# Editing a minibinder against elongation factor P

Elongation factor P, here from Enterobacterales, is a bacterial protein that helps ribosomes translate runs of proline. The site on it spans strands, loops and a short helical stretch, mixing hydrophobic and charged side chains.

Target sequence: MVNYYSNNFKIGMKFIFLNQPYIIESSEFVKPGKGQSFVRIKMRNLITEKLIDKTFKSTDNLNTADILEKKLQYLYNEKNYFYYFMNKNNFEQIMIHSNIIGDKKKWLISQYDYTITFWNQIPIFLTLPNFIKLKVINTSLILKGDTINNNKQAIISNGEIIKVPVFIKTGDIIKIDTRKKKYISRYK

Starting binder, 67 residues: SPLSPEERRELMRLAAEALDILAEMIANGGDPEELLAIVFAVKGARRRGDLETVRRLHDETIRRARQ

This is the structural model for those sequences.
């Protein structure tokens, strides 16, 4: 637990405020001609995702939140309830309950690394890598000459359906943006 | 099927209220592992547009808060 005065608050720092963890998204130090300096902060609750504006006097301080981000390799799951990840440096395995994974389970591919965020040593969410490569299982036909880039639908190996260019064929491996569920490029 | 505008407003309102209550329960010493599991379920249902699940989780959150 580390204490910081408000004039040292910076974007990305994580603090406890009203017994809840927040991340600072903006910080503006103000030094008026008369009166005490202050800092204007926009910060987001890491639990509720609510954004608040707060003004702190230069003499105010907050304790840091115990937040840790670990990059872990997905291994496998048991009965879709227990998901096992490995620290590639020391080979320790960490079990994450399906509640943390949620709908992201379709994007858990063995050998890929995922970021798991811990608060007070308890996992609070998983972050997908920005891009994942998956195999096209099936495609549909779309008539050429359509003004919308000649796209078609493809079913991917994880069950997702995404729009791809018409030159993509069954068996192709493609790079996908996991946030937008969008085709990026073909991989041989 | 997509939600109506009214249903989407209800979804967002109930999810936000449930999340505020759950965060307050954690702040007041509730078991964070148990309560965070519910937080994740609410967030997932909100993202999917699953109004029935958000309603159920909101009702459960209210019940837990009264205990």

The binder meets the site with helices 1 and 2. Every structure and outcome here is computed, and none has been measured. Each mutant is built on the best design so far, the baseline, and compared with it. Edits always refer to binder residues.

1. What do A23N and F40Y do to the starting design? The mutant ranks far lower, with no reliable pose. Binder A23 lies against the target's I47 and makes a backbone hydrogen bond to its Q20, while F40 rests on the target's I100, I124 and F125. Both edits add size and polarity at greasy contacts, so either could be responsible.

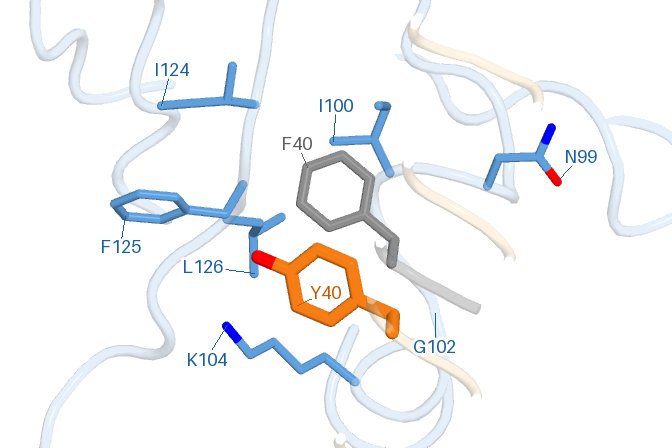
F40Y near target I100, I124 and F125, with the old side chain gray, the new one orange and target residues blue. In every panel, a dashed line is a polar contact in that particular model; some don't hold up in repeat predictions, and the text doesn't count them.

2. How about E33R with K43A? Predicted affinity is much lower, and the binder's placement becomes uncertain. E33 only grazes the target, but K43 forms a salt bridge with the target's E49 and a hydrogen bond to its I47 backbone. An alanine side chain can do neither, making K43A the likelier cause.

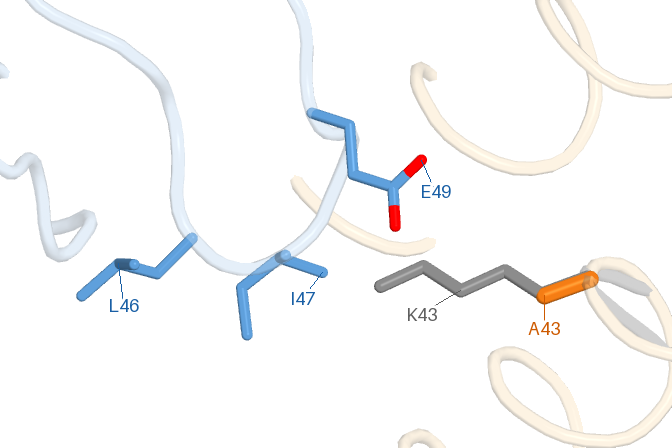
K43A, laid onto the earlier pose, beside target L46, I47 and E49.

3. What happens with L19Y and K43Q? This pair ranks far lower and has no dependable pose. Glutamine can donate hydrogen bonds but lacks the positive charge that suits the target's E49. Tyrosine may also be too bulky where binder L19 meets the target's T48.

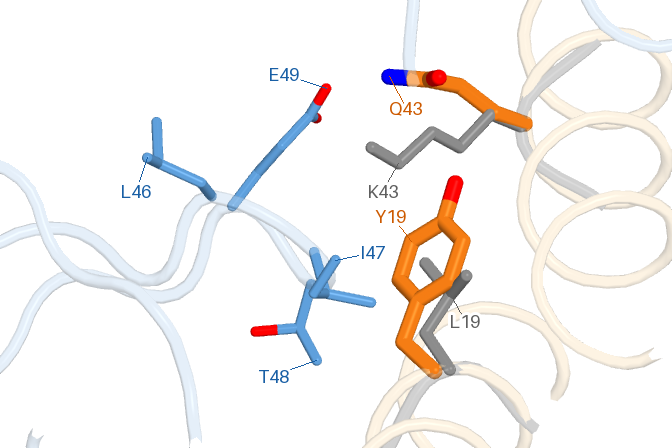
K43Q and L19Y, laid onto the earlier pose, near target I47, T48 and E49.

4. Where do D20F and G44S leave the design? It ranks lower, without a clear binding position. Phenylalanine cannot keep the salt bridge from binder D20 to the target's K50, a plausible cost. G44, in helix 2, only brushes the target's D103.

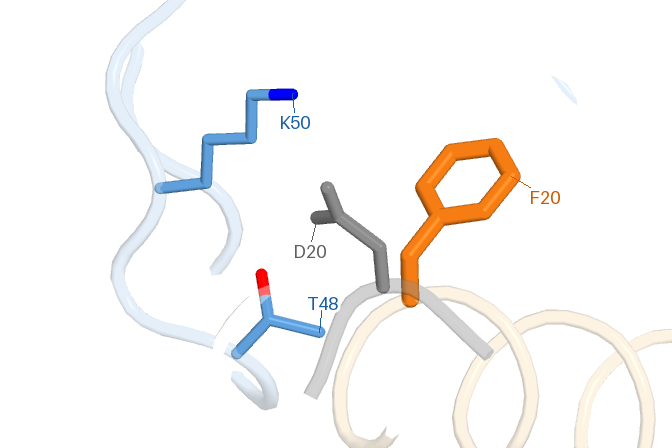
D20F beside target T48 and K50.

5. And A16S with G44S? Predicted affinity is higher, and this mutant becomes the baseline. A16 has no steady contact, whereas serine's hydroxyl hydrogen-bonds to the target's K50. S44 still only brushes the target's D103. Binder F40 loses touch with the target's F125, and binder R48 loses its salt bridge to D103. The new hydrogen bond may explain the gain, though neither edit is tested alone. Since G44S is tolerated here, D20F looks like the previous mutant's problem.

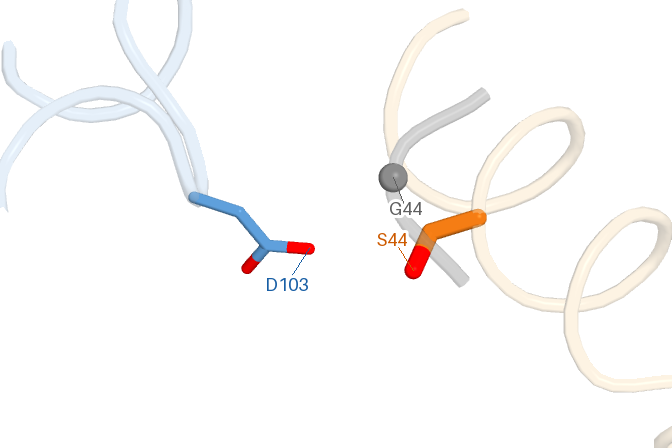
G44S near target D103.

6. What comes of D20Q and A27H? The ranking falls sharply, and no convincing pose emerges. Glutamine keeps binder position 20 polar but removes the charge that pairs with the target's K50. Histidine puts a ring where the small A27 skims the target's N19 and Q20, and may crowd them.

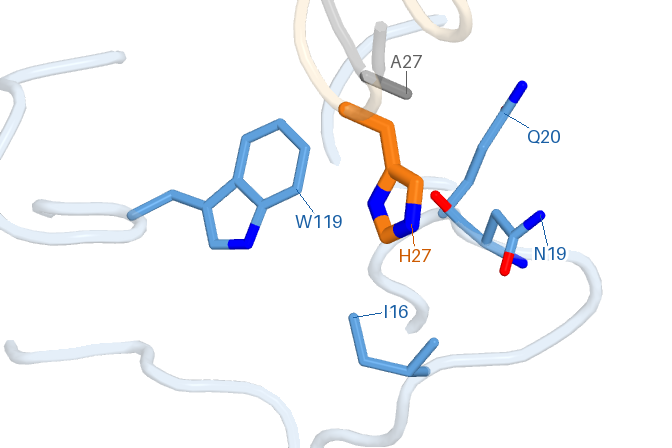
A27H among target N19, Q20 and W119.

7. Do P32A and A37N change anything? The mutant ranks about the same, so the baseline stays. Alanine barely reaches the target's I122, which P32 leans on, and N37 gives up A37's contact with the target's N99. Binder E33 and L36 now settle against I122, perhaps making up the difference.

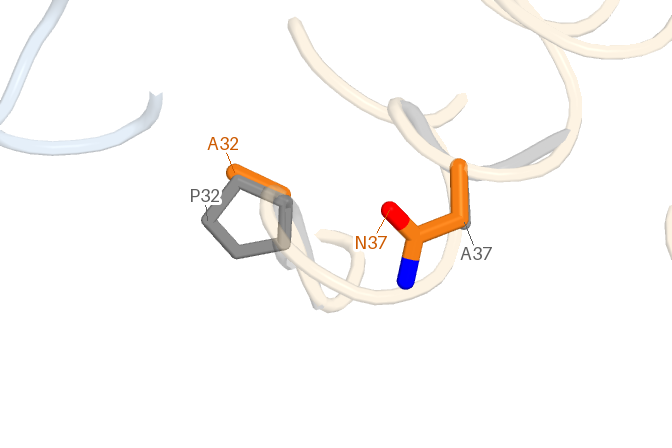
P32A and A37N, with the old binder laid onto the new pose and no target residue close enough to draw.

8. How does F40Y fare alongside R46A? Predicted affinity is lower. Tyrosine keeps F40's contacts with the target's N99 and I100 and adds a hydrogen bond to its I124 backbone, while binder S16 gains a backbone hydrogen bond to the target's K50. Alanine, however, loses R46's salt bridge to the target's E49. That loss may outweigh the additions, although tyrosine could carry its own cost.

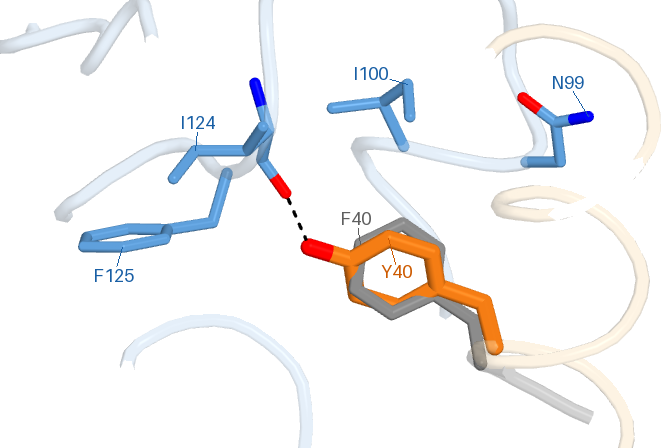
F40Y beside target N99, I100, I124 and F125.

9. What is the effect of D20P and E33Q? The design ranks much lower and cannot be placed with confidence. Proline removes the salt bridge to the target's K50 and, lacking a backbone NH, may distort helix 1. E33 scarcely meets the target's H97, so its edit seems less important.

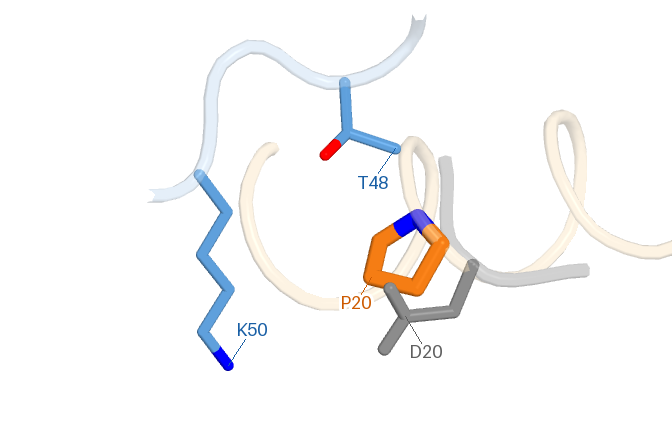
D20P near target T48 and K50.

10. What about L36E with R46E? Predicted affinity drops steeply, leaving no reliable pose. Binder L36 nestles against the target's I47 and I124, poor company for a carboxylate. R46E turns a partner of the target's E49 into a like charge. Either mismatch could be enough.

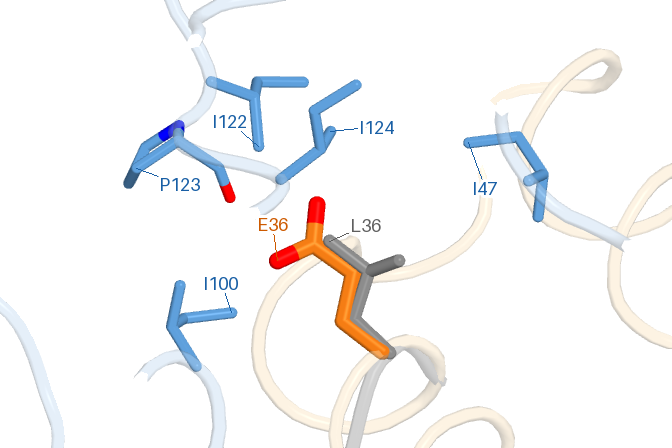
L36E, laid onto the earlier pose, among target I47, I100, I122 and I124.

11. How do D20V and E24S perform? They rank far lower, with the pose unresolved. Valine offers no charge to the target's K50 and is a weak helix former. Binder E24 has only a glancing contact with the target's Q20, so suspicion again falls on D20V.

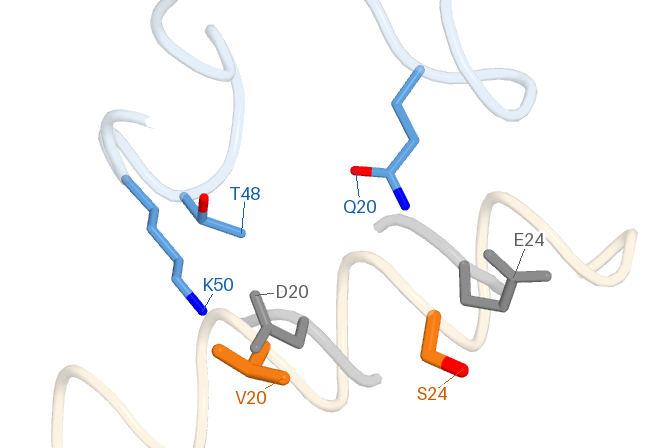
D20V and E24S near target Q20, T48 and K50.

12. What follows from E33K and K43R? The mutant ranks higher and takes over as the baseline. Arginine keeps the salt bridge to the target's E49, no longer rests on its T48, and shifts the hydrogen bond from the target's I47 backbone to its L46 backbone. Position 33 trades a faint contact with the target's H97 for one with I122. Binder P32 gains contact with the target's N120, and binder L36 with its W119 and I122. Arginine's broad, charged tip may suit this spot, but the credit belongs to the pair.

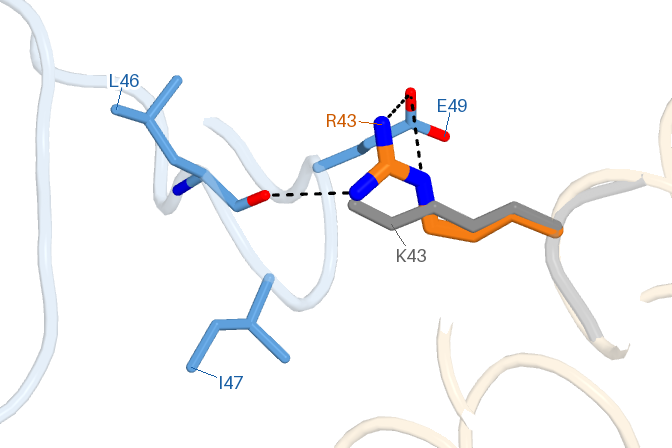
K43R beside target L46, I47 and E49, with the old binder laid onto the new pose.

13. Where do D20W and R43Q land? Far lower in the ranking, with no trustworthy pose. Together they remove the charges that pair with the target's K50 and E49, one on each binder helix. This fits a need for those salt bridges without showing which matters more.

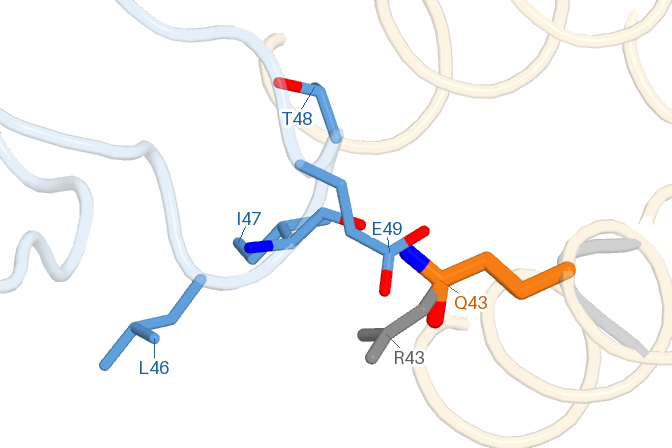
R43Q, laid onto the earlier pose, near target L46, I47 and E49.

14. What do P32Q and V42I bring? Predicted affinity is higher, so both edits join the baseline. P32 simply rests on the target's N120, whereas glutamine hydrogen-bonds to it and lies against the target's W119. Neither valine nor isoleucine at binder position 42 makes steady contact. Glutamine's reach and amide group are the more visible explanation, though V42I may help indirectly.

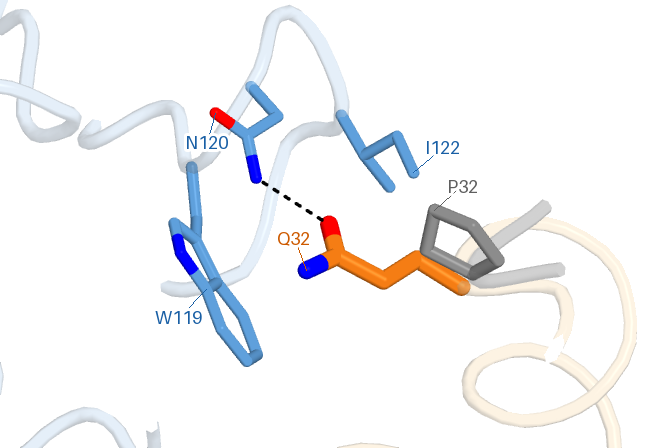
P32Q near target W119, N120 and I122.

15. How does the design respond to Q32E and S44E? It ranks far lower. E32 still hydrogen-bonds to the target's N120 but leaves its W119. In this baseline S44 touches and hydrogen-bonds to the target's N99, which E44 hardly contacts. Binder R47 also loses its salt bridge to the target's D103, and binder A27 no longer rests on the target's Q20. Added negative charge near D103 may contribute.

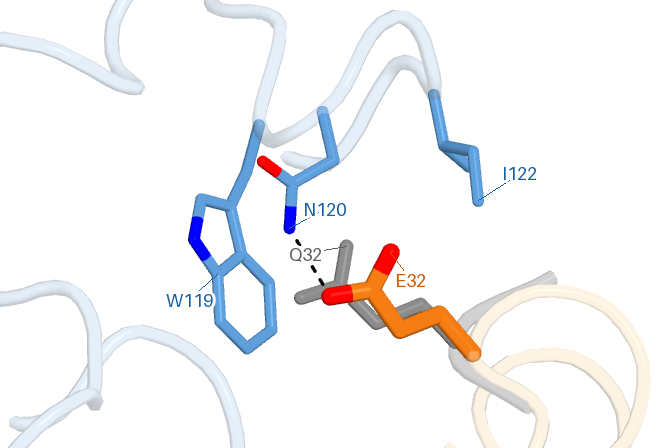
Q32E near target W119, N120 and I122.

16. What results from A23Y and R43Y? Predicted affinity is far lower, and the pose is uncertain. One tyrosine probably overfills the space where A23 meets the target's I47. The other gives up R43's salt bridge to the target's E49.

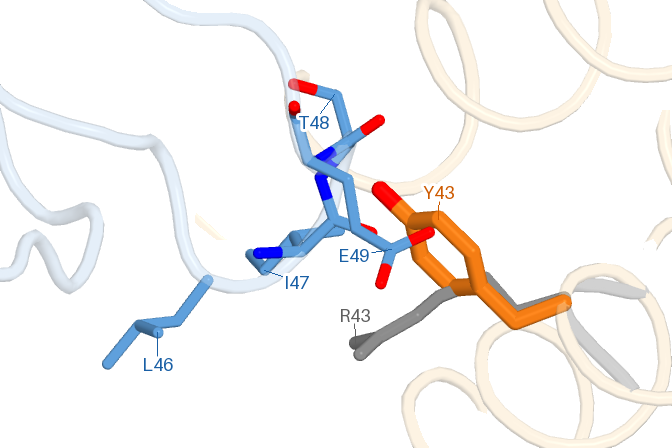
R43Y, laid onto the earlier pose, beside target L46, I47 and E49.

17. And L19I with A27L? The mutant ranks much lower. Isoleucine keeps L19's contact with the target's T48. Leucine lies against the target's N19 and Q20 but loses A27's backbone hydrogen bond to N19. Binder L36 gains contact with the target's I47, yet binder A23 loses both I47 and its hydrogen bond to Q20, and binder R47 loses its salt bridge to the target's D103. The larger residue at 27 may wedge helix 1 away.

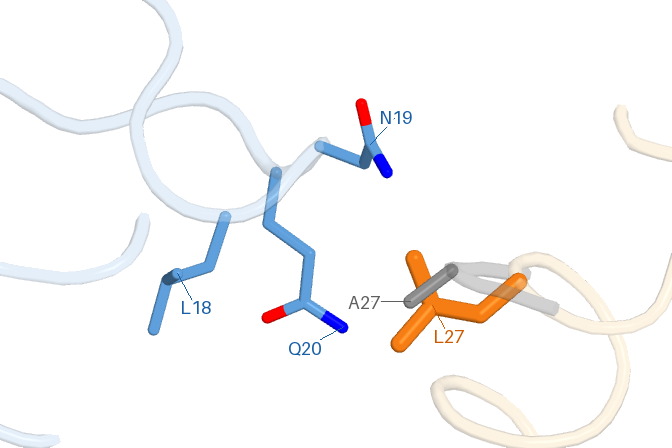
A27L beside target L18, N19 and Q20.

The best design is mutant 14, carrying A16S, P32Q, E33K, V42I, K43R and G44S. It ranks far higher than the start, and its interface is predicted with confidence.

Final sequence: SPLSPEERRELMRLASEALDILAEMIANGGDQKELLAIVFAIRSARRRGDLETVRRLHDETIRRARQ

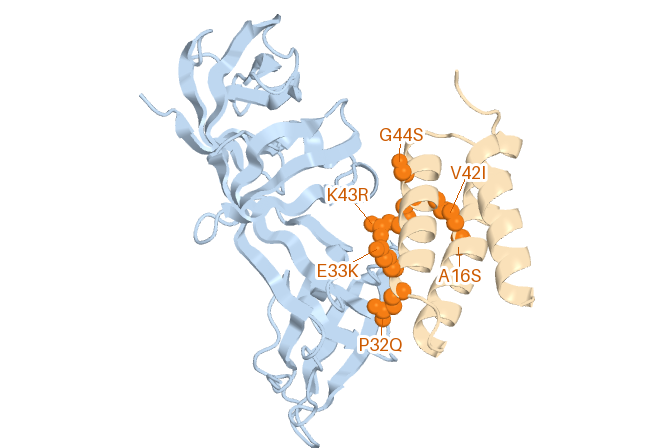
The final complex, with the target pale blue, the binder pale orange and side chains that differ from the start as orange spheres.

What does this target want? Since the edits come in pairs, preferences at single positions are inferences. The predictions favor complementary charges: binder D20 against the target's K50, positive residues at binder 43 and 46 against its E49, and binder R47 against its D103. The best design has arginine at 43.

Between those charges, they favor hydrophobic binder residues L19, I26, L36, V39 and F40, covering the target's T48, I47, W119, I122, I100 and I124. Small alanines at binder 23 and 27 appear to let helix 1 approach the target's N19 and Q20. Around the edge, neutral hydrogen bonders fit: binder S16 with the target's K50, Q32 with its N120, and S44 with its N99.

The predictions argue against replacing binder D20, removing positive charge at 43 or 46, enlarging 23 or 27, and adding acids at 36 or at 32 and 44 together.